Side-chain changes in a minibinder against a family A glycosyltransferase

The target is a glycosyltransferase family A protein from Flavobacteriaceae.

Target sequence: MPKVSIIVPCYNQAQYLDEALQSLFDQTHTNWECTIINDGSPDNTEEVARKWEAKDSRFAYVYKENSGVSSARNLGIKAAKGEFILTLDADDKYEATFLEKALVVLGNNPEMGIVSSWGRYFTAEKQLRVFQSTAKSVTDFLFHNGVNNGSSLFRKACWEQVGGYDENPENGYEDWEFYLRVCGLGWKVHIIEEVLFFYRQSNVSRSAGMNRKHNETKKYIYIKNKEIYCTYYEALIDQFLKTSDLEKEEINKFRNTIDYKLGAAILKPLRSVKWFFLNLFKK

Starting binder sequence: MKIKKEDLENLTKEQLKKLLKAADDLSNRGGDIEMYELIITMYEIAGENPDFDAIGIAEYVRNINDSERVDFLNELMDILEELIEEIEEAE

Here is the predicted structure of the unmutated complex.
Amino acid sequence: MPKVSIIVPCYNQAQYLDEALQSLFDQTHTNWECTIINDGSPDNTEEVARKWEAKDSRFAYVYKENSGVSSARNLGIKAAKGEFILTLDADDKYEATFLEKALVVLGNNPEMGIVSSWGRYFTAEKQLRVFQSTAKSVTDFLFHNGVNNGSSLFRKACWEQVGGYDENPENGYEDWEFYLRVCGLGWKVHIIEEVLFFYRQSNVSRSAGMNRKHNETKKYIYIKNKEIYCTYYEALIDQFLKTSDLEKEEINKFRNTIDYKLGAAILKPLRSVKWFFLNLFKK
Amino acid sequence: MKIKKEDLENLTKEQLKKLLKAADDLSNRGGDIEMYELIITMYEIAGENPDFDAIGIAEYVRNINDSERVDFLNELMDILEELIEEIEEAE
């Protein structure tokens, strides 16, 4: 049975950590170790994590000064003893059969570097919609995260070959950029077409400070990974032209909407005047 | 701004399904930040229904982050499905 090293970075999400760790404890695949990395949390993350560490020897607690999810993941993966790495954010969960099913895919397909699944958004109150990712290769990561989320099972070799997650604090798309680099080396992705991942929608947004940085972050990723985009130069050109066409179409639709509303407002009084004059001339 | 059921009640079944398809396509791309296709669809519907506030919704959507866009898409689709079911039950 292959060994999996699970990395659970946690910052200010102690209230969700029990559910995340319970989902790992319930996995049908049992040969794993889990490192719970406290990224300098201001809450009771240590207390919750120590409880799990005492409950089951497969859990281990590690503290580090806050420096972001990428540094937390890299710290845990660097120390990992397993051939395969699973990442799980502290507010998310995996379905109990995920590791079993994902390891079959990786075991049977040496070209596959990354396995993920369909997922379901949820809140404390209800289950929400399913997302159905379809990524297979680097072309599915050129312009967005083809996995949809930052949690997946991947070969440790993939992480080693790309030199880990980018720890630059200006990179707000660290998961997308990681998958892009892995697939840029030729690794493939498999998405299990079952709902095996649960993504929490919370009141606290990870991107609260990121609204203005979206295009800057994309530019950073494009420039950093220039060799990948040079290899897929035609796709890059096609994407920019598609975006330009969509922008022009949006502007034209907006103008037509404004012109339609203004035209209706102007013509309504004129139709009344036209009817008045036409009736006068009919005598 | 939160999208409300009242914002969409005057749309036809065909228009509701068109919006639902556009929103669903985006939600499957993992919160793709390019909302152009949804906004374009909204403007097309506004050309057919002048009481539909596509301009206000588009401005809101352009100014929210990826997490808020996912929340918006989920809420929009919930409302669209409810309205479509109500129309189909009345048929």

All structures and binding outcomes described here are computed predictions, and none has been measured.

1. The I40K mutation replaces an isoleucine in binder helix 2 that rests against the target's Leu246, Glu249, Glu250 and Lys253. Computed binding is essentially unchanged, and the starting design remains the parent sequence. The lysine forms a salt bridge with Glu249 but gives up the isoleucine's packing. Elsewhere, binder Ser67 gains a hydrogen bond, while binder Glu44 and Asp66 lose contacts, so gains and losses may cancel.

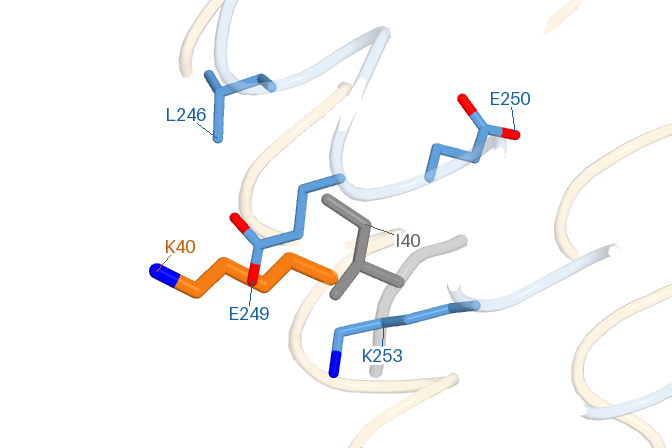
I40K, with the old side chain in gray, the new one in orange, and target Leu246, Glu249, Glu250 and Lys253 in blue. Dashes in these pictures mark polar contacts in a single prediction; the text follows the consensus of the predictions, so the two can differ.

2. Y43Q removes a helix 2 ring that lies across target Glu250, Lys253 and Phe254. The variant is predicted to bind about as well as the parent sequence and is not kept. Glutamine touches only Lys253, which suggests that the ring's wider coverage is dispensable here.

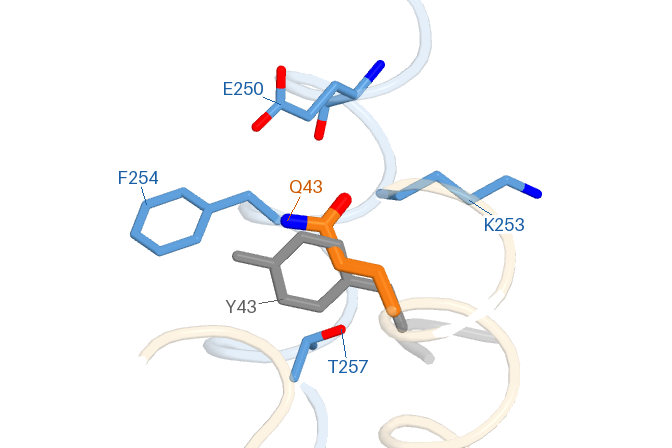
Y43Q beside target Glu250, Lys253, Phe254 and Thr257.

3. N65V alters the binder loop before helix 4, where asparagine hydrogen-bonds to target Ser205 and Ser207 and makes a backbone hydrogen bond with target Asn211. The variant is predicted to bind far more weakly, and Asn65 stays. The binder cannot be placed reliably on the target, so its new contacts are unknown. Valine's branched, nonpolar side chain cannot form hydrogen bonds and may also distort the loop.

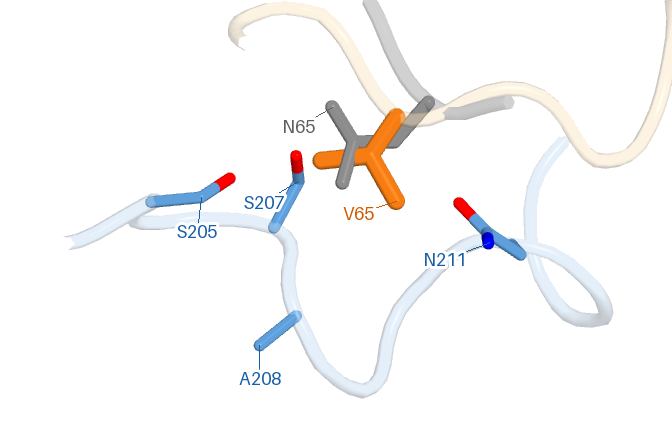
N65V laid onto the parent's pose, with target Ser205, Ser207, Ala208 and Asn211.

4. Y36A shortens a helix 2 residue that contacts target Leu246, Glu247 and Glu250 and hydrogen-bonds to Glu247. Computed binding goes up, and this variant becomes the parent sequence. Alanine retains only the contact with Leu246, so the contacts alone do not explain the gain. Possibly the rigid ring fits awkwardly against the target helix and costs more than its interactions return.

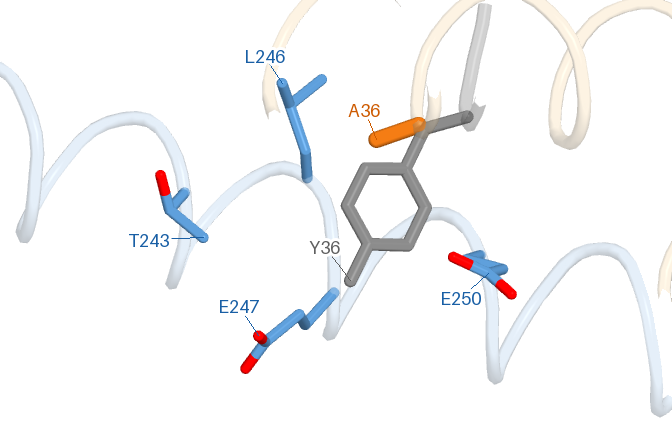
Y36A with target Thr243, Leu246, Glu247 and Glu250.

5. G47W puts a large ring on helix 2, where glycine only grazes target Tyr260. The variant scores level with the parent sequence, which is retained. Tryptophan settles against target Asn256 and Tyr260, and binder Asn28 gains a backbone hydrogen bond to target Asn148. Added contact surface apparently need not improve predicted binding.

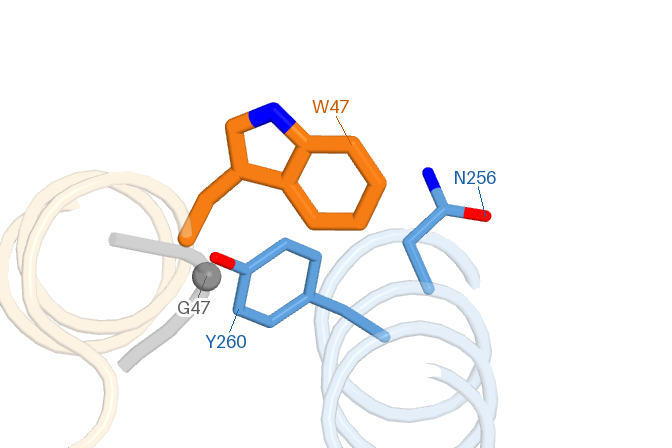
G47W near target Asn256 and Tyr260.

6. G47E replaces the same glycine, with its faint contact to target Tyr260, by an acidic residue. This variant is predicted to bind more tightly and is carried forward. Glutamate forms a salt bridge with target Lys253, while binder Ile55 and Glu68 pick up contacts with target Ile258 and Ser205, respectively. The bond from binder Asn28 appears again, though it brought no evident gain with tryptophan. Charge pairing may help, as may glutamate's greater preference for a helix.

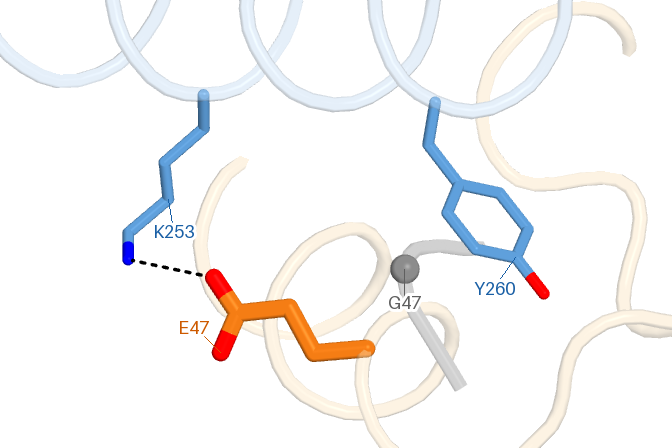
G47E near target Lys253 and Tyr260.

7. I55F enlarges a helix 3 side chain that sits against target Phe254, Thr257 and Ile258. Predicted binding holds steady, and the parent sequence keeps isoleucine. Phenylalanine contacts only Phe254, and binder Arg62 and Asn63 lose backbone hydrogen bonds to target Asn211. Binder Glu47 trades its salt bridge for a hydrogen bond and packing with target Asn256, which suggests that it can serve with either partner.

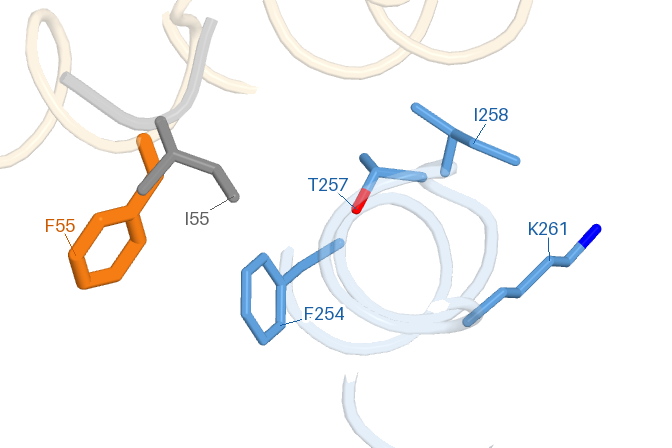
I55F with target Phe254, Thr257, Ile258 and Lys261.

8. D32P and I40M change helix 2 together. Binder Asp32 hydrogen-bonds to target His214 and pairs with target Lys218, while binder Ile40 covers target Leu246, Glu249, Glu250 and Lys253. Computed binding goes down sharply, and neither mutation is kept. No trustworthy arrangement of the complex emerges. Proline removes the charge pair and constrains the backbone, a plausible cause, but its effect cannot be separated from that of methionine.

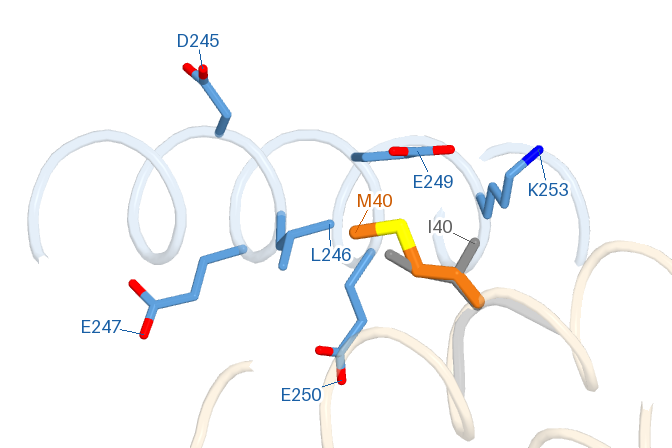
I40M laid onto the parent's pose, with target residues including Leu246, Glu249, Glu250 and Lys253.

9. A36M lengthens the helix 2 alanine that touches target Leu246. The variant is expected to be a stronger binder and becomes the parent sequence. Methionine reaches target Thr243 and Glu247 as well as Leu246, although binder Arg62 loses its backbone hydrogen bond to target Asn211. Since methionine scores above alanine and alanine above tyrosine, shape seems to matter more than size: a flexible chain can probably follow a surface that a ring fits poorly.

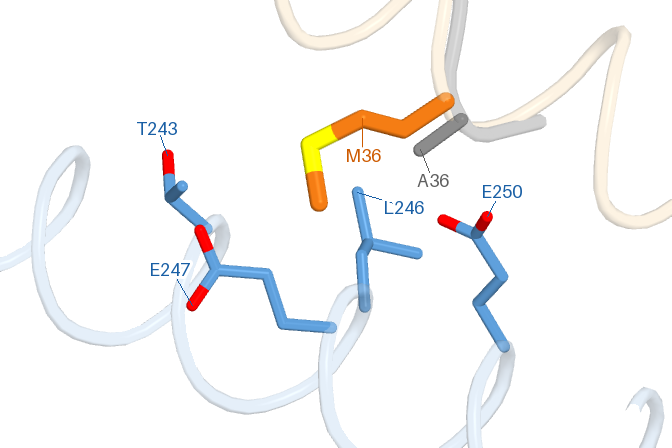
A36M with target Thr243, Leu246, Glu247 and Glu250.

10. D66F and S67P alter the start of helix 4. The aspartate has only marginal contact with target Tyr173 and Asn211, whereas the serine hydrogen-bonds to target Gln201 through both backbone and side chain. The pair is predicted to bind worse and is set aside. Phenylalanine finds no lasting partner, and proline lies against target Ser205. Proline has neither a hydroxyl nor a backbone NH to offer Gln201, which may explain the decline, though an unpartnered aromatic ring could contribute.

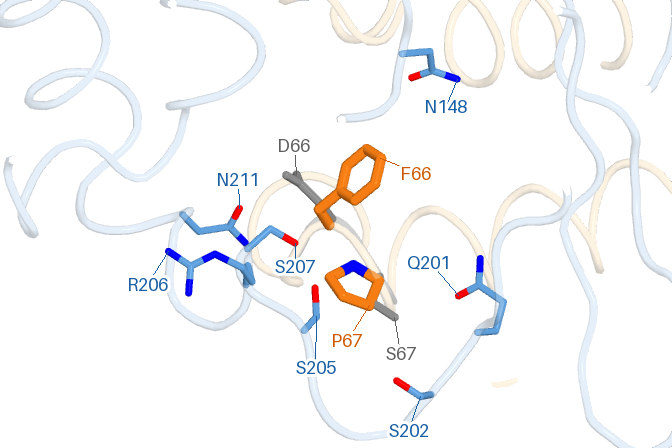
D66F and S67P with target residues including Gln201, Ser205 and Asn211.

11. N65E places a charge in the binder loop, where Asn65 now only brushes target Ser207, Ala208 and Asn211. The variant scores below the parent sequence and is dropped. Glutamate leans on target Arg206, but hydrogen bonds are lost between binder Ser67 and target Gln201 and between binder Asn28 and target Asn148. The cost may therefore lie in how this residue positions other parts of the binder.

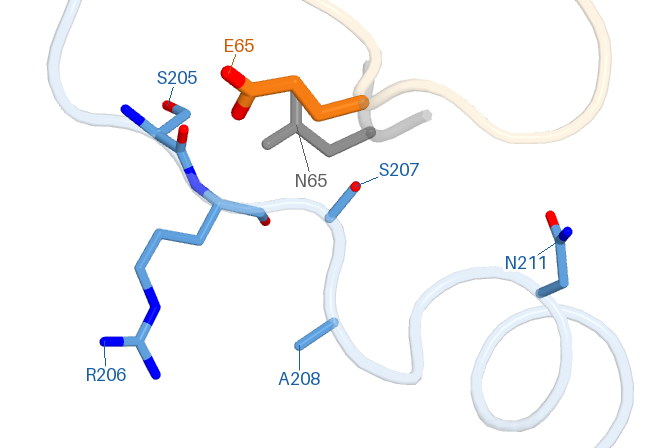
N65E with target Ser205, Arg206, Ser207, Ala208 and Asn211.

12. N65H substitutes a polar ring for the same asparagine, lightly in contact with target Ser207, Ala208 and Asn211. A weaker binder is expected, so the parent sequence is unchanged. Histidine meets target Arg206 and Met210, while the same hydrogen bonds disappear as with glutamate, along with binder Ser67's backbone bond to target Gln201. Valine, glutamate and histidine all fall short, suggesting that asparagine supports a loop geometry they do not.

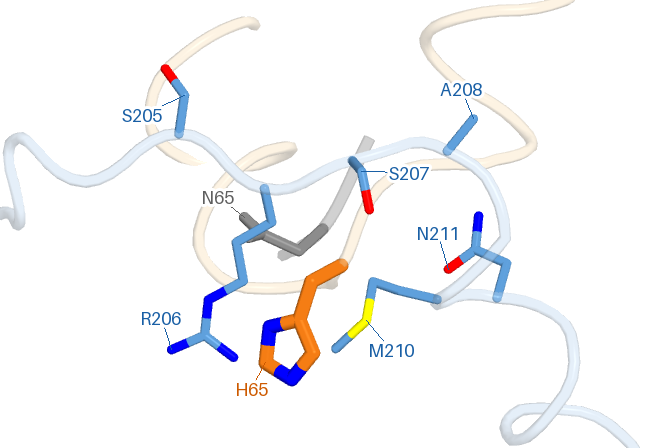
N65H with target residues including Arg206, Ser207, Met210 and Asn211.

13. N28R and F52M change helix 1 and the loop after helix 2. Binder Asn28 rests on target Gln132, hydrogen-bonds to its backbone and makes a backbone bond with target Asn148, while binder Phe52 scarcely reaches target Lys261. Computed binding goes down, and both mutations are discarded. Arginine still touches and hydrogen-bonds to Gln132, but methionine makes no consistent contact. Binder positions 27 and 28 both lose their bonds to Asn148, and binder Ile40 loses contact with target Lys253. These losses may matter, or removing phenylalanine may loosen the binder's own fold; neither mutation can be singled out.

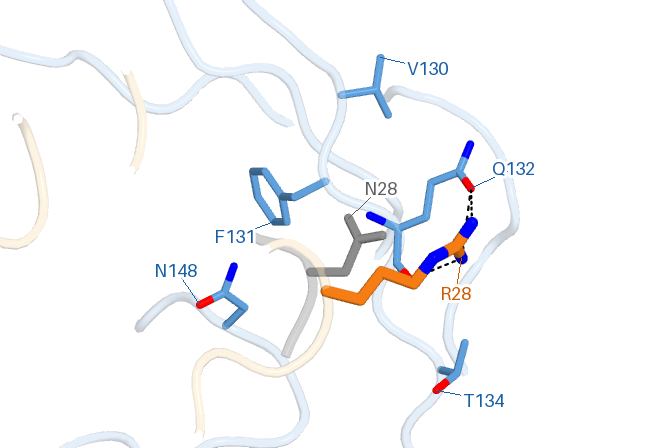
N28R with target Val130, Phe131, Gln132, Thr134 and Asn148.

14. S27F and D71I make polar positions hydrophobic. Ser27 in binder helix 1 has a backbone hydrogen bond to target Asn148, and Asp71 in binder helix 4 hydrogen-bonds to target Gln201. The variant is predicted to bind better, and both mutations are kept. Phenylalanine nestles against target Tyr121, Arg129 and Phe131, and isoleucine against target Thr123 and Gln201. Among other shifts, binder Tyr43 reaches target Thr257, binder Asn28 loses its bond to Asn148, and binder Asp53 approaches the like-charged target Asp259. Burying surface on the target's strands probably outweighs the polar costs, although each mutation's share is unknown.

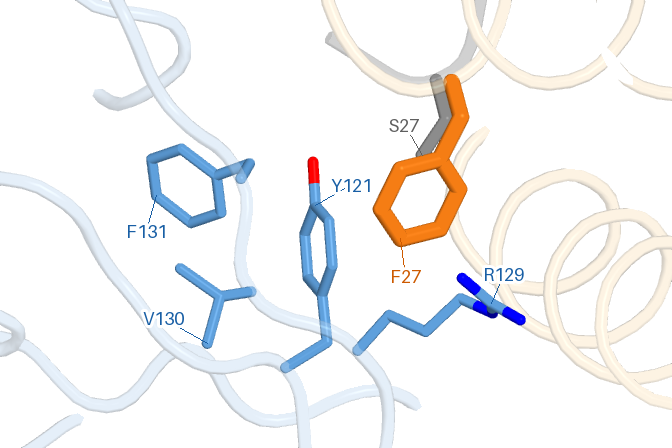
S27F with target Tyr121, Arg129, Val130 and Phe131.

The best design of the series carries S27F, Y36M, G47E and D71I. It is predicted to bind far more tightly than the starting design, and its interface is modelled with confidence.

Final binder sequence: MKIKKEDLENLTKEQLKKLLKAADDLFNRGGDIEMMELIITMYEIAEENPDFDAIGIAEYVRNINDSERVIFLNELMDILEELIEEIEEAE

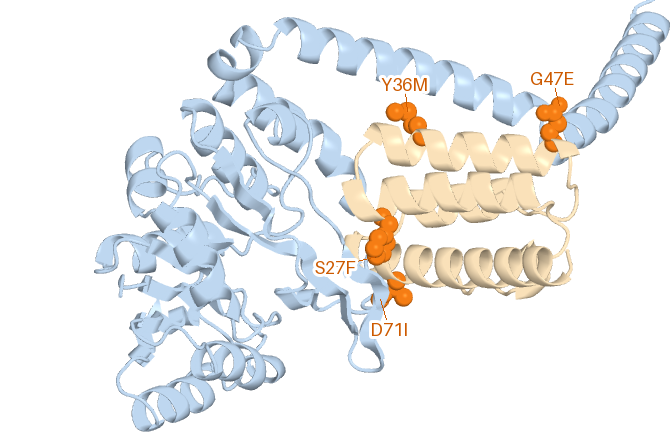
The final complex, with the target in pale blue, the binder in pale orange, and side chains that differ from the start as orange spheres.

Along the target helix from Thr243 to Phe254, the predictions favor a flexible nonpolar side chain at binder position 36, with methionine ahead of alanine and tyrosine last. Binder Ile40, Tyr43 and Ile55 extend this packing, though each tolerates the single substitution tried. At binder position 47, glutamate is preferred to glycine or tryptophan, even though in the final model it touches target Asn256 and makes no salt bridge. Against the target strands bearing Tyr121, Thr123, Arg129 and Phe131, the favored combination is an aromatic residue at binder position 27 with an aliphatic one at 71.

Around these patches, the predictions favor keeping small polar binder residues: Asp32 opposite target His214 and Lys218, Asn28 beside target Gln132, Asn65 in the loop, and Ser67 bonded to target Gln201. Of these, only Asn65 is tested alone. They disfavor valine, glutamate or histidine at binder position 65, the pairs that put proline at 32 or 67, and N28R with F52M. Added aromatic bulk at 47 or 55 brings no predicted benefit.